# Fitting an antibody to a chitin-binding domain

A tryptophan sits in a loop of the chitin-binding type-3 domain of the probable bifunctional chitinase/lysozyme from Escherichia coli. With the phenylalanine beside it, it offers a broad aromatic surface, and valines and aspartates add to the site. This domain was the target for an antibody Fv, made of heavy and light variable domains.

Target sequence: AKAWSASTVYVKGDRVVVDGQAYEALFWTQSDNPALVANQNATGSNSRPWKPLGKAQSYSNEELNNAPQFN

Starting antibody: VH: EVQLVQSGAEVKKPGESLKISCKGSGYDITDSLIGWVRQMPGKGLEWMGMILIRVSYTRYSPSFQGQVTISADKSITTAYLQWSSLKASDTAMYYCARLLMPGDDSTDAPWGQGTLVTVSS VL: DIVMTQTPLSSPVTLGQPASISCRSSQSLLHRNGDNYLSWLQQRPGQPPRLLIYKASNRASGVPDRFSGSGAGTDFTLKISRVEAEDVGVYYCMQTLRLPVTFGGGTKVEIK

In silico complex, binder last:
């Protein structure tokens, strides 16, 4: 499942979908809705956990399922 | 040797402010999730909240939201716990600790030595 | 919130004999990465807590091999194979799978 859930803990590299938009976690996050601008790292803020990736349909299921290799 | 070193004991009166510190020694704590834990006299452990220092990502226990402020100064690898107005019921030992949460592969999770805060009339 | 229940509350033990402490969580502590996010802490009298066991079964650095952790999911056990005088104190389980971080109520180990 790729839909964001408020109860799920996400870690760096996890990818989720909300309303057709994809996001990637930049660090540990729980209950931070990616669709909210306050949780998006669009302007270089370091405290916002979600990096917008654009429309989910621009990605294959594999791209949305495959987190970056654990570093 | 990896340590978290906390500021010294404090004796305060109700209504006073206080900021206590937790500094990493022997490793860089800026990418660690650092938690603050209260232990009231003779009682167990209570998680107050946490911070990821590098980005100042902060989360609070619902029981402590609005009661304390957790912050950091990443340039000196230090986390802080702060009260704007202390109450007698804040008398307790306060610990900082590295939290091994998903995404943290560390095998070291030190606890600070504790900071005793005494608040009395 | 994940509730952590420890038993027993007190464990008086004869020197050299084993001790066993149970921790149950109200929800599974197993993350999809395969790890159980359960730690055991030791707090000797007058001292801060110290990490003994992380991810259910891994001994922290400097922890004697008489300490072992086992279990998965919702049921976890800390064992001390031969209790020594220095093992007196309170032992806590702690979960760090998700917020809020929660602790067991503690188990006091003492020499009888």
């Amino acid at each position: 499942a790729k839909a964001w859930s408020a109860s799920t803990v996400y870690v760096k590299g996890d990818r989720v979908v909300v309303d057709g938009q994809a996001y990637e976690a930049l660090f540990w996050t729980q209950s931070d809705n990616p669709a909210l601008v306050a949780n998006q790292n669009a302007t270089g803020s370091n405290s916002r956990p979600w990096k917008p990736l654009g429309k989910a349909q621009s990605y294959s299921n594999e791209e949305l399922n495959n987190a970056p290799q654990f570093n | 040797e990896v340590q978290l070193v906390q500021s010294g004991a404090e004796v305060k009166k109700p209504g006073e402010s206080l900021k206590i510190s937790c500094k990493g020694s022997g490793y860089d704590i800026t990418d660690s999730l650092i938690g603050w834990v209260r232990q009231m006299p003779g009682k167990g452990l209570e998680w107050m909240g946490m911070i990821l220092i590098r980005v100042s990502y902060t989360r609070y226990s619902p029981s402590f939201q609005g009661q304390v402020t957790i912050s950091a100064d990443k340039s000196i690898t230090t986390a802080y716990l702060q009260w704007s107005s202390l109450k007698a019921s804040d008398t307790a030992m306060y610990y900082c600790a590295r939290l091994l949460m998903p995404g943290d592969d560390s095998t070291d999770a030190p606890w600070g030595q504790g900071t005793l805060v005494t608040v009395s009339s | 919130d994940i509730v952590m229940t420890q038993t027993p509350l007190s464990s008086p033990v004869t020197l050299g004999q084993p001790a066993s402490i149970s921790c149950r969580s109200s929800q599974s502590l197993l993350h999809r990465n395969g790890d159980n996010y359960l730690s055991w802490l030791q707090q000797r009298p007058g001292q801060p807590p110290r990490l003994l066991i992380y991810k259910a079964s891994n001994r922290a650095s400097g922890v004697p091999d008489r300490f072992s952790g086992s279990g998965a999911g919702t049921d976890f056990t800390l064992k001390i194979s031969r209790v020594e005088a220095e093992d007196v104190g309170v032992y806590y389980c702690m979960q760090t799978l998700r917020l809020p971080v929660t602790f067991g109520g503690g188990t006091k180990v003492e020499i009888k």

A script chose the mutations and applied them to the best design so far, called the parent sequence. All structures and binding effects here were computed, and would need experiments to confirm them. Residues are numbered sequentially along each chain, not by an antibody scheme, and those marked heavy or light belong to the binder.

In the starting model, heavy Leu33, heavy Met50, heavy Met101 and light Leu99 gathered around target Trp28. The heavy CDR2 loop covered target Phe27, while light Arg32 formed a salt bridge with target Asp14.

## The heavy loops and the aromatic pair

The first design changed heavy Val55 to Asp in CDR2, where the valine had rested against target Phe27 and Asn46. Predicted binding was essentially unchanged, and the parent sequence stayed. The aspartate kept only the contact with target Phe27, while hydrogen bonds appeared elsewhere, including from heavy Tyr57 to target Thr29 and the Gln30 backbone. Gains and losses may have cancelled.

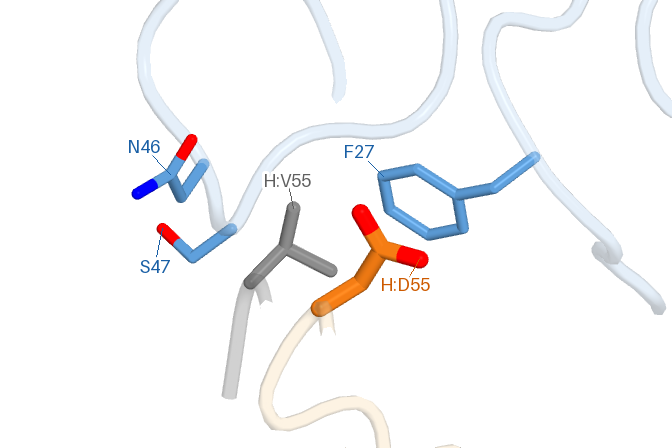
Heavy Val55 to Asp, with the old side chain in gray, the new one in orange, and target Phe27, Asn46 and Ser47 in blue. In every panel, a dashed line is a polar contact in that particular model; the text goes by what most predictions agree on, which may be fewer bonds.

In CDR3, heavy Pro102 to Tyr was paired with heavy Asp105 to Phe. The proline had only grazed target Val9, Val11 and Trp28, and the aspartate had no lasting contact. The pair made little difference to predicted binding and was not kept. The tyrosine lay against both valines and its backbone hydrogen-bonded to target Trp28, but the phenylalanine found no partner. Heavy Met101 lost its contact with target Trp28 and light Arg32 lost its salt bridge, perhaps offsetting the gains.

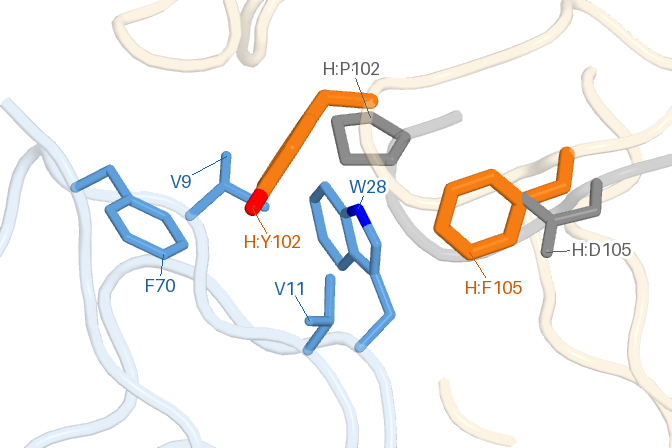
Heavy Pro102 to Tyr and heavy Asp105 to Phe, with target Val9, Val11, Trp28 and Phe70.

Heavy Tyr57 to Phe removed a hydroxyl from CDR2. The tyrosine had touched target Phe27, Trp28, Thr29 and Asp32, with a hydrogen bond to the aspartate. This mutation was predicted to weaken binding and was dropped. The ring still met the aromatic pair but no longer reached target Thr29 or Asp32, and heavy Arg59 lost its hydrogen bond to the target Gln30 backbone. The hydroxyl probably tied the ring to the polar edge of the site.

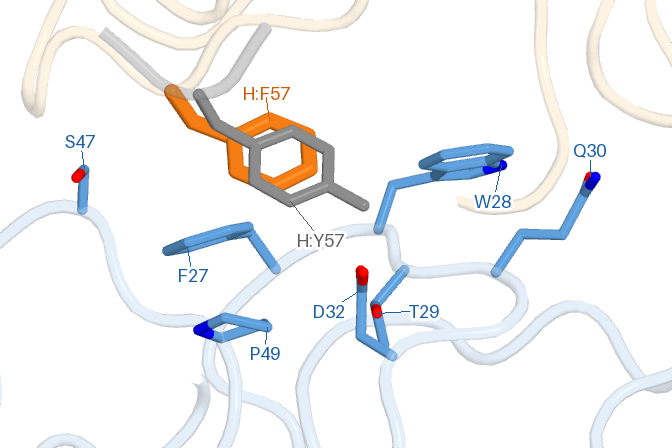
Heavy Tyr57 to Phe, near target Phe27, Trp28, Thr29 and Asp32.

The next design combined heavy Val55 to Leu with heavy Tyr57 to Arg, replacing two neighbours of target Phe27, one of them also bonded to target Asp32. It was predicted to weaken binding greatly, so the parent sequence stood. The antibody could not be placed reliably, leaving no contacts to interpret. Arginine can pair with aspartate, but it may have been a poor substitute for the ring, and the leucine could also have contributed.

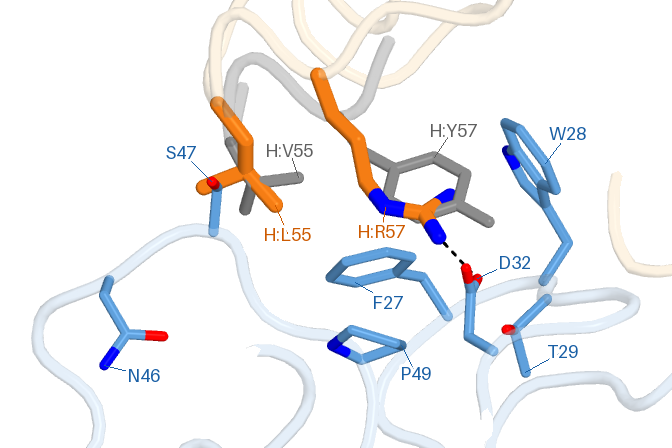
Heavy Val55 to Leu and heavy Tyr57 to Arg, with target Phe27, Trp28, Asp32 and Asn46.

Heavy Leu33 to Ile in CDR1 came with heavy Thr58 to Ile in CDR2. The leucine had leaned on target Trp28, whereas the threonine made no consistent contact. Together they were predicted to strengthen binding slightly, and both entered the parent sequence. Heavy Ile33 still met the tryptophan and heavy Ile58 stayed off the target. Heavy Met50 slipped away from target Trp28 and heavy Arg59 from target Gln30, so the contacts did not explain the gain or assign it to either mutation.

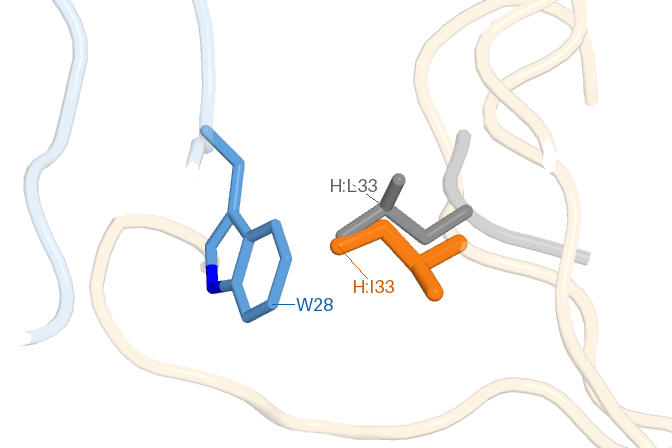
Heavy Leu33 to Ile, beside target Trp28.

## Both chains around the valines and the tryptophan

Light Arg98 to Lys altered a CDR3 residue that had only brushed target Ser7, Val9 and Gln30. A slight strengthening of binding was predicted, and the lysine was carried forward. It hydrogen-bonded to the target Ser7 backbone and lay against target Val9. With the charge preserved, the likely advantage was shape, as lysine's slimmer tip may have fitted where arginine's broad one did not.

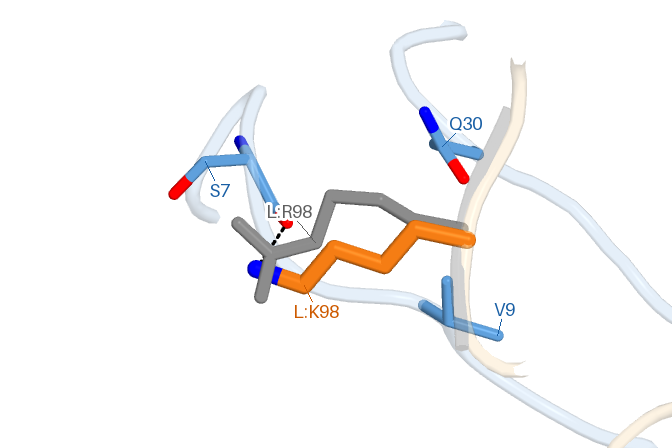
Light Arg98 to Lys, with target Ser7, Val9 and Gln30.

Both CDR1 loops changed with heavy Ile33 to Trp and light Asn33 to Asp. The isoleucine had contacted target Trp28, and the asparagine had no regular target partner. Predicted binding stayed about level, and neither mutation was retained. The new tryptophan met target Trp28, while the aspartate remained unengaged. Heavy Arg59 traded a salt bridge with target Asp32 for a hydrogen bond to the target Gln30 backbone. There seemed to be room for a larger ring, without clear benefit in this pairing.

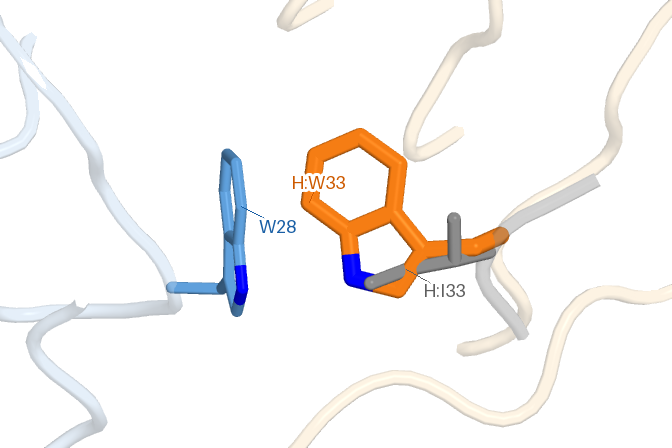
Heavy Ile33 to Trp, next to target Trp28.

Another design joined heavy Pro102 to Gly with light Asn33 to Tyr. In this parent sequence the proline rested on target Val9, while the asparagine still lacked a stable contact. The combination was predicted to weaken binding sharply and was discarded. Yet the tyrosine touched target Val11 and hydrogen-bonded to target Asp14. The glycine barely reached the target, and heavy Tyr57 lost its packing against target Trp28 and Asp32. Glycine may have loosened heavy CDR3, or the new tyrosine may have shifted the antibody.

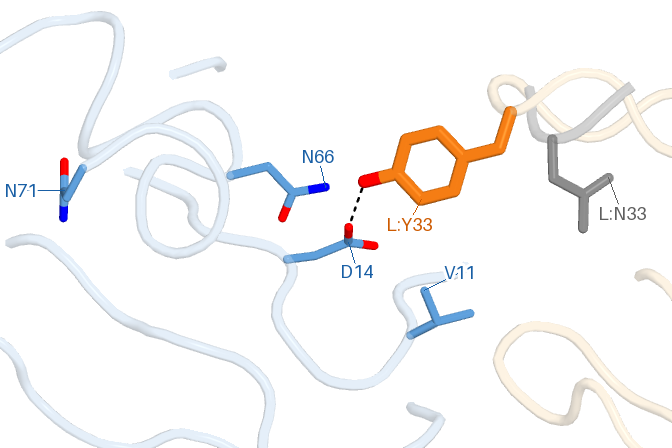
Light Asn33 to Tyr, with target Val11, Asp14, Asn66 and Asn71.

## Heavy CDR2 over the phenylalanine

Heavy Leu52 to Val was tested alongside heavy Tyr57 to Phe. Both original residues had covered target Phe27, and the tyrosine also met target Trp28 and bonded to Asp32. Binding was predicted to weaken severely, leaving the parent sequence in place. No dependable binding arrangement emerged. Since removing the hydroxyl had been unfavorable alone, shortening the leucine plausibly compounded that loss.

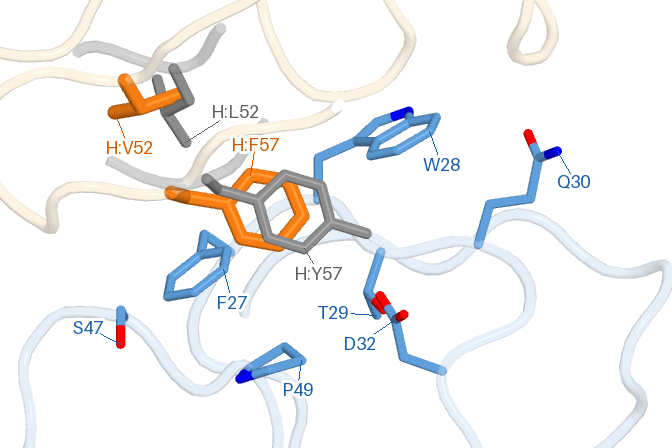
Heavy Leu52 to Val and heavy Tyr57 to Phe, near target Phe27, Trp28 and Asp32.

Heavy Leu52 to Asn and heavy Tyr57 to Ser put small polar groups in place of the same two partners of target Phe27. This design too was predicted to weaken binding greatly and was set aside. The asparagine hardly touched target Phe27, and the serine kept that contact but lost target Trp28 and Asp32. Heavy Ile33 also parted from the tryptophan. Serine's hydroxyl probably could not span the distance that tyrosine's had, although the two mutations' effects could not be separated.

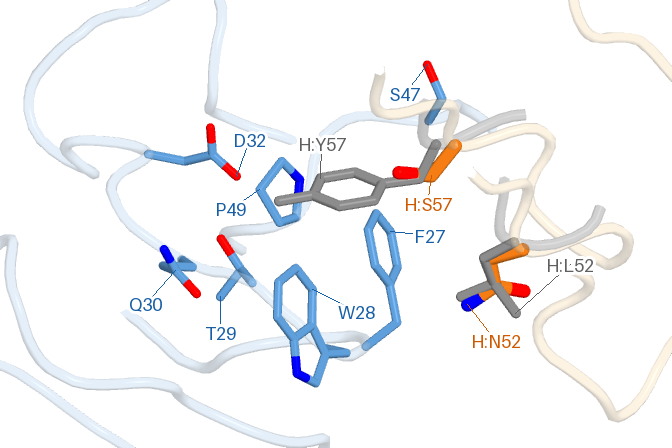
Heavy Leu52 to Asn and heavy Tyr57 to Ser, with target Phe27, Trp28 and Asp32.

## The CDR3 loops and light CDR1

Heavy Gly103 to Leu and light Leu97 to Phe enlarged a residue in each CDR3. The glycine had skimmed target Val11, and the leucine target Val9. The prediction was for much weaker binding, and the parent sequence was kept. Heavy Leu103 reached target Trp28, but light Phe97 still only grazed target Val9, and heavy Pro102 lost its hold on that valine. Added bulk at either position may have distorted the loops.

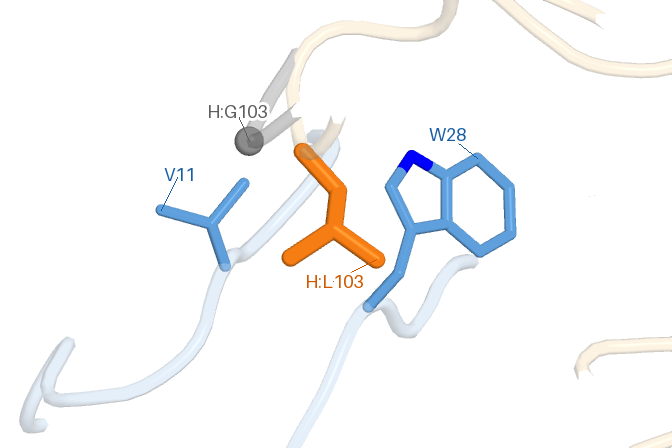
Heavy Gly103 to Leu, with target Val11 and Trp28.

In CDR1, light His31 to Phe replaced a ring that had made only glancing contact with target Val9. The mutation was predicted to strengthen binding, and it joined the parent sequence. The phenylalanine settled against both target Val9 and Val11. Valine side chains offer no hydrogen-bond partner, so a nonpolar ring likely suited them better than histidine.

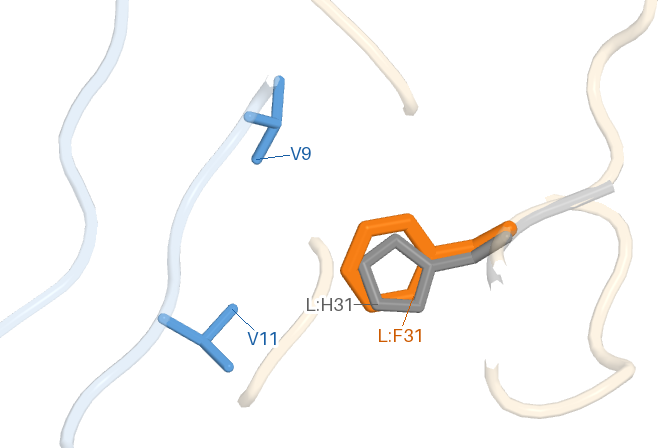
Light His31 to Phe, beside target Val9 and Val11.

Light Leu99 to Phe changed a CDR3 residue that had pressed on target Trp28 and hydrogen-bonded through its backbone to target Gln30. Weaker binding was predicted, so the leucine stayed. The phenylalanine preserved both interactions, and some contacts formed elsewhere. However, target Asp32 lost its packing with heavy Tyr57 and its salt bridge with heavy Arg59, and light Phe31 left target Val11. The larger ring may have nudged the whole interface.

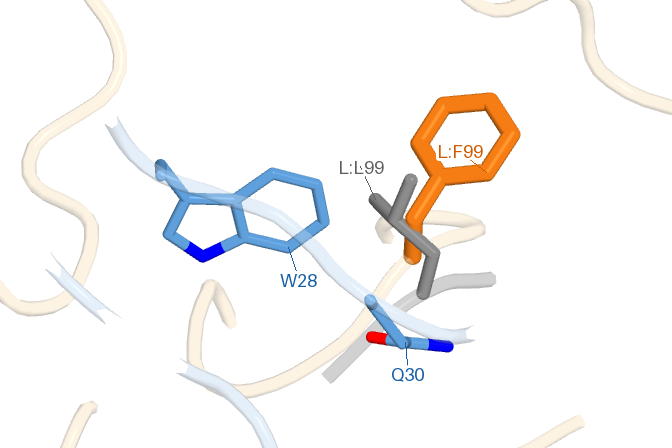
Light Leu99 to Phe, with target Trp28 and Gln30.

Heavy Met101 to Tyr replaced a flexible CDR3 neighbour of target Trp28. It was predicted to weaken binding slightly and was not adopted. The tyrosine still met the tryptophan, but light Phe31 lost target Val11 and light Lys98 lost target Val9. New light chain contacts with target Pro68 and Phe70 apparently did not compensate. Methionine may have fitted with less disturbance than a rigid ring.

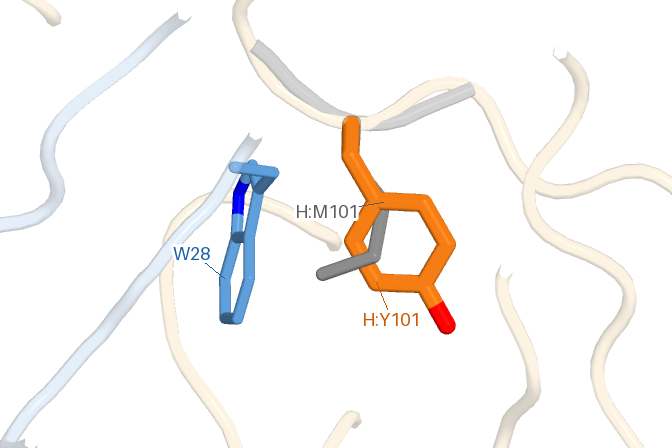
Heavy Met101 to Tyr, beside target Trp28.

## The whole interface

The best design carried heavy Leu33 to Ile, heavy Thr58 to Ile, light Arg98 to Lys and light His31 to Phe. Together these were predicted to strengthen binding greatly over the start, and the interface was modelled with confidence.

Final antibody: VH: EVQLVQSGAEVKKPGESLKISCKGSGYDITDSIIGWVRQMPGKGLEWMGMILIRVSYIRYSPSFQGQVTISADKSITTAYLQWSSLKASDTAMYYCARLLMPGDDSTDAPWGQGTLVTVSS VL: DIVMTQTPLSSPVTLGQPASISCRSSQSLLFRNGDNYLSWLQQRPGQPPRLLIYKASNRASGVPDRFSGSGAGTDFTLKISRVEAEDVGVYYCMQTLKLPVTFGGGTKVEIK

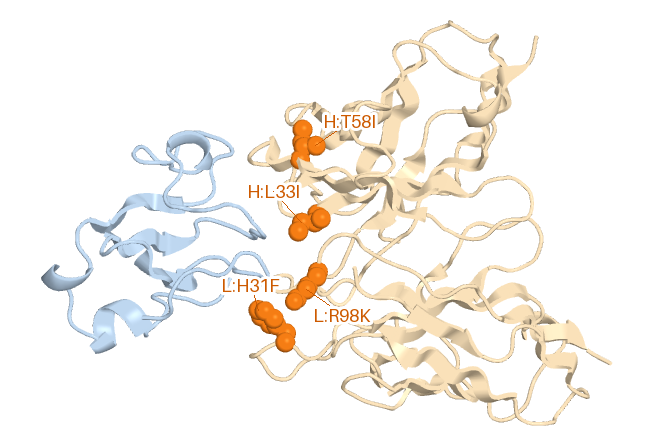
The final complex, with the target in pale blue, the antibody in pale orange and the mutated side chains as orange spheres.

The predictions favored nonaromatic, hydrophobic side chains around target Trp28: heavy Ile33, heavy Met101 and light Leu99. Aromatic replacements there brought no gain or did harm. Over target Phe27 they favored heavy Leu52 and especially heavy Tyr57, whose hydroxyl joined heavy Arg59 in holding target Asp32. Heavy Val55 was more forgiving, tolerating aspartate.

At the target's valines, the models preferred a nonpolar ring at light position 31 and lysine at light 98, with light Arg32 pairing with target Asp14. They disfavored every design that replaced heavy Tyr57, as well as the paired mutations that put glycine at heavy 102 or leucine at heavy 103. Overall, they favored improving loose contacts at the valines while leaving the fit around the aromatic pair intact.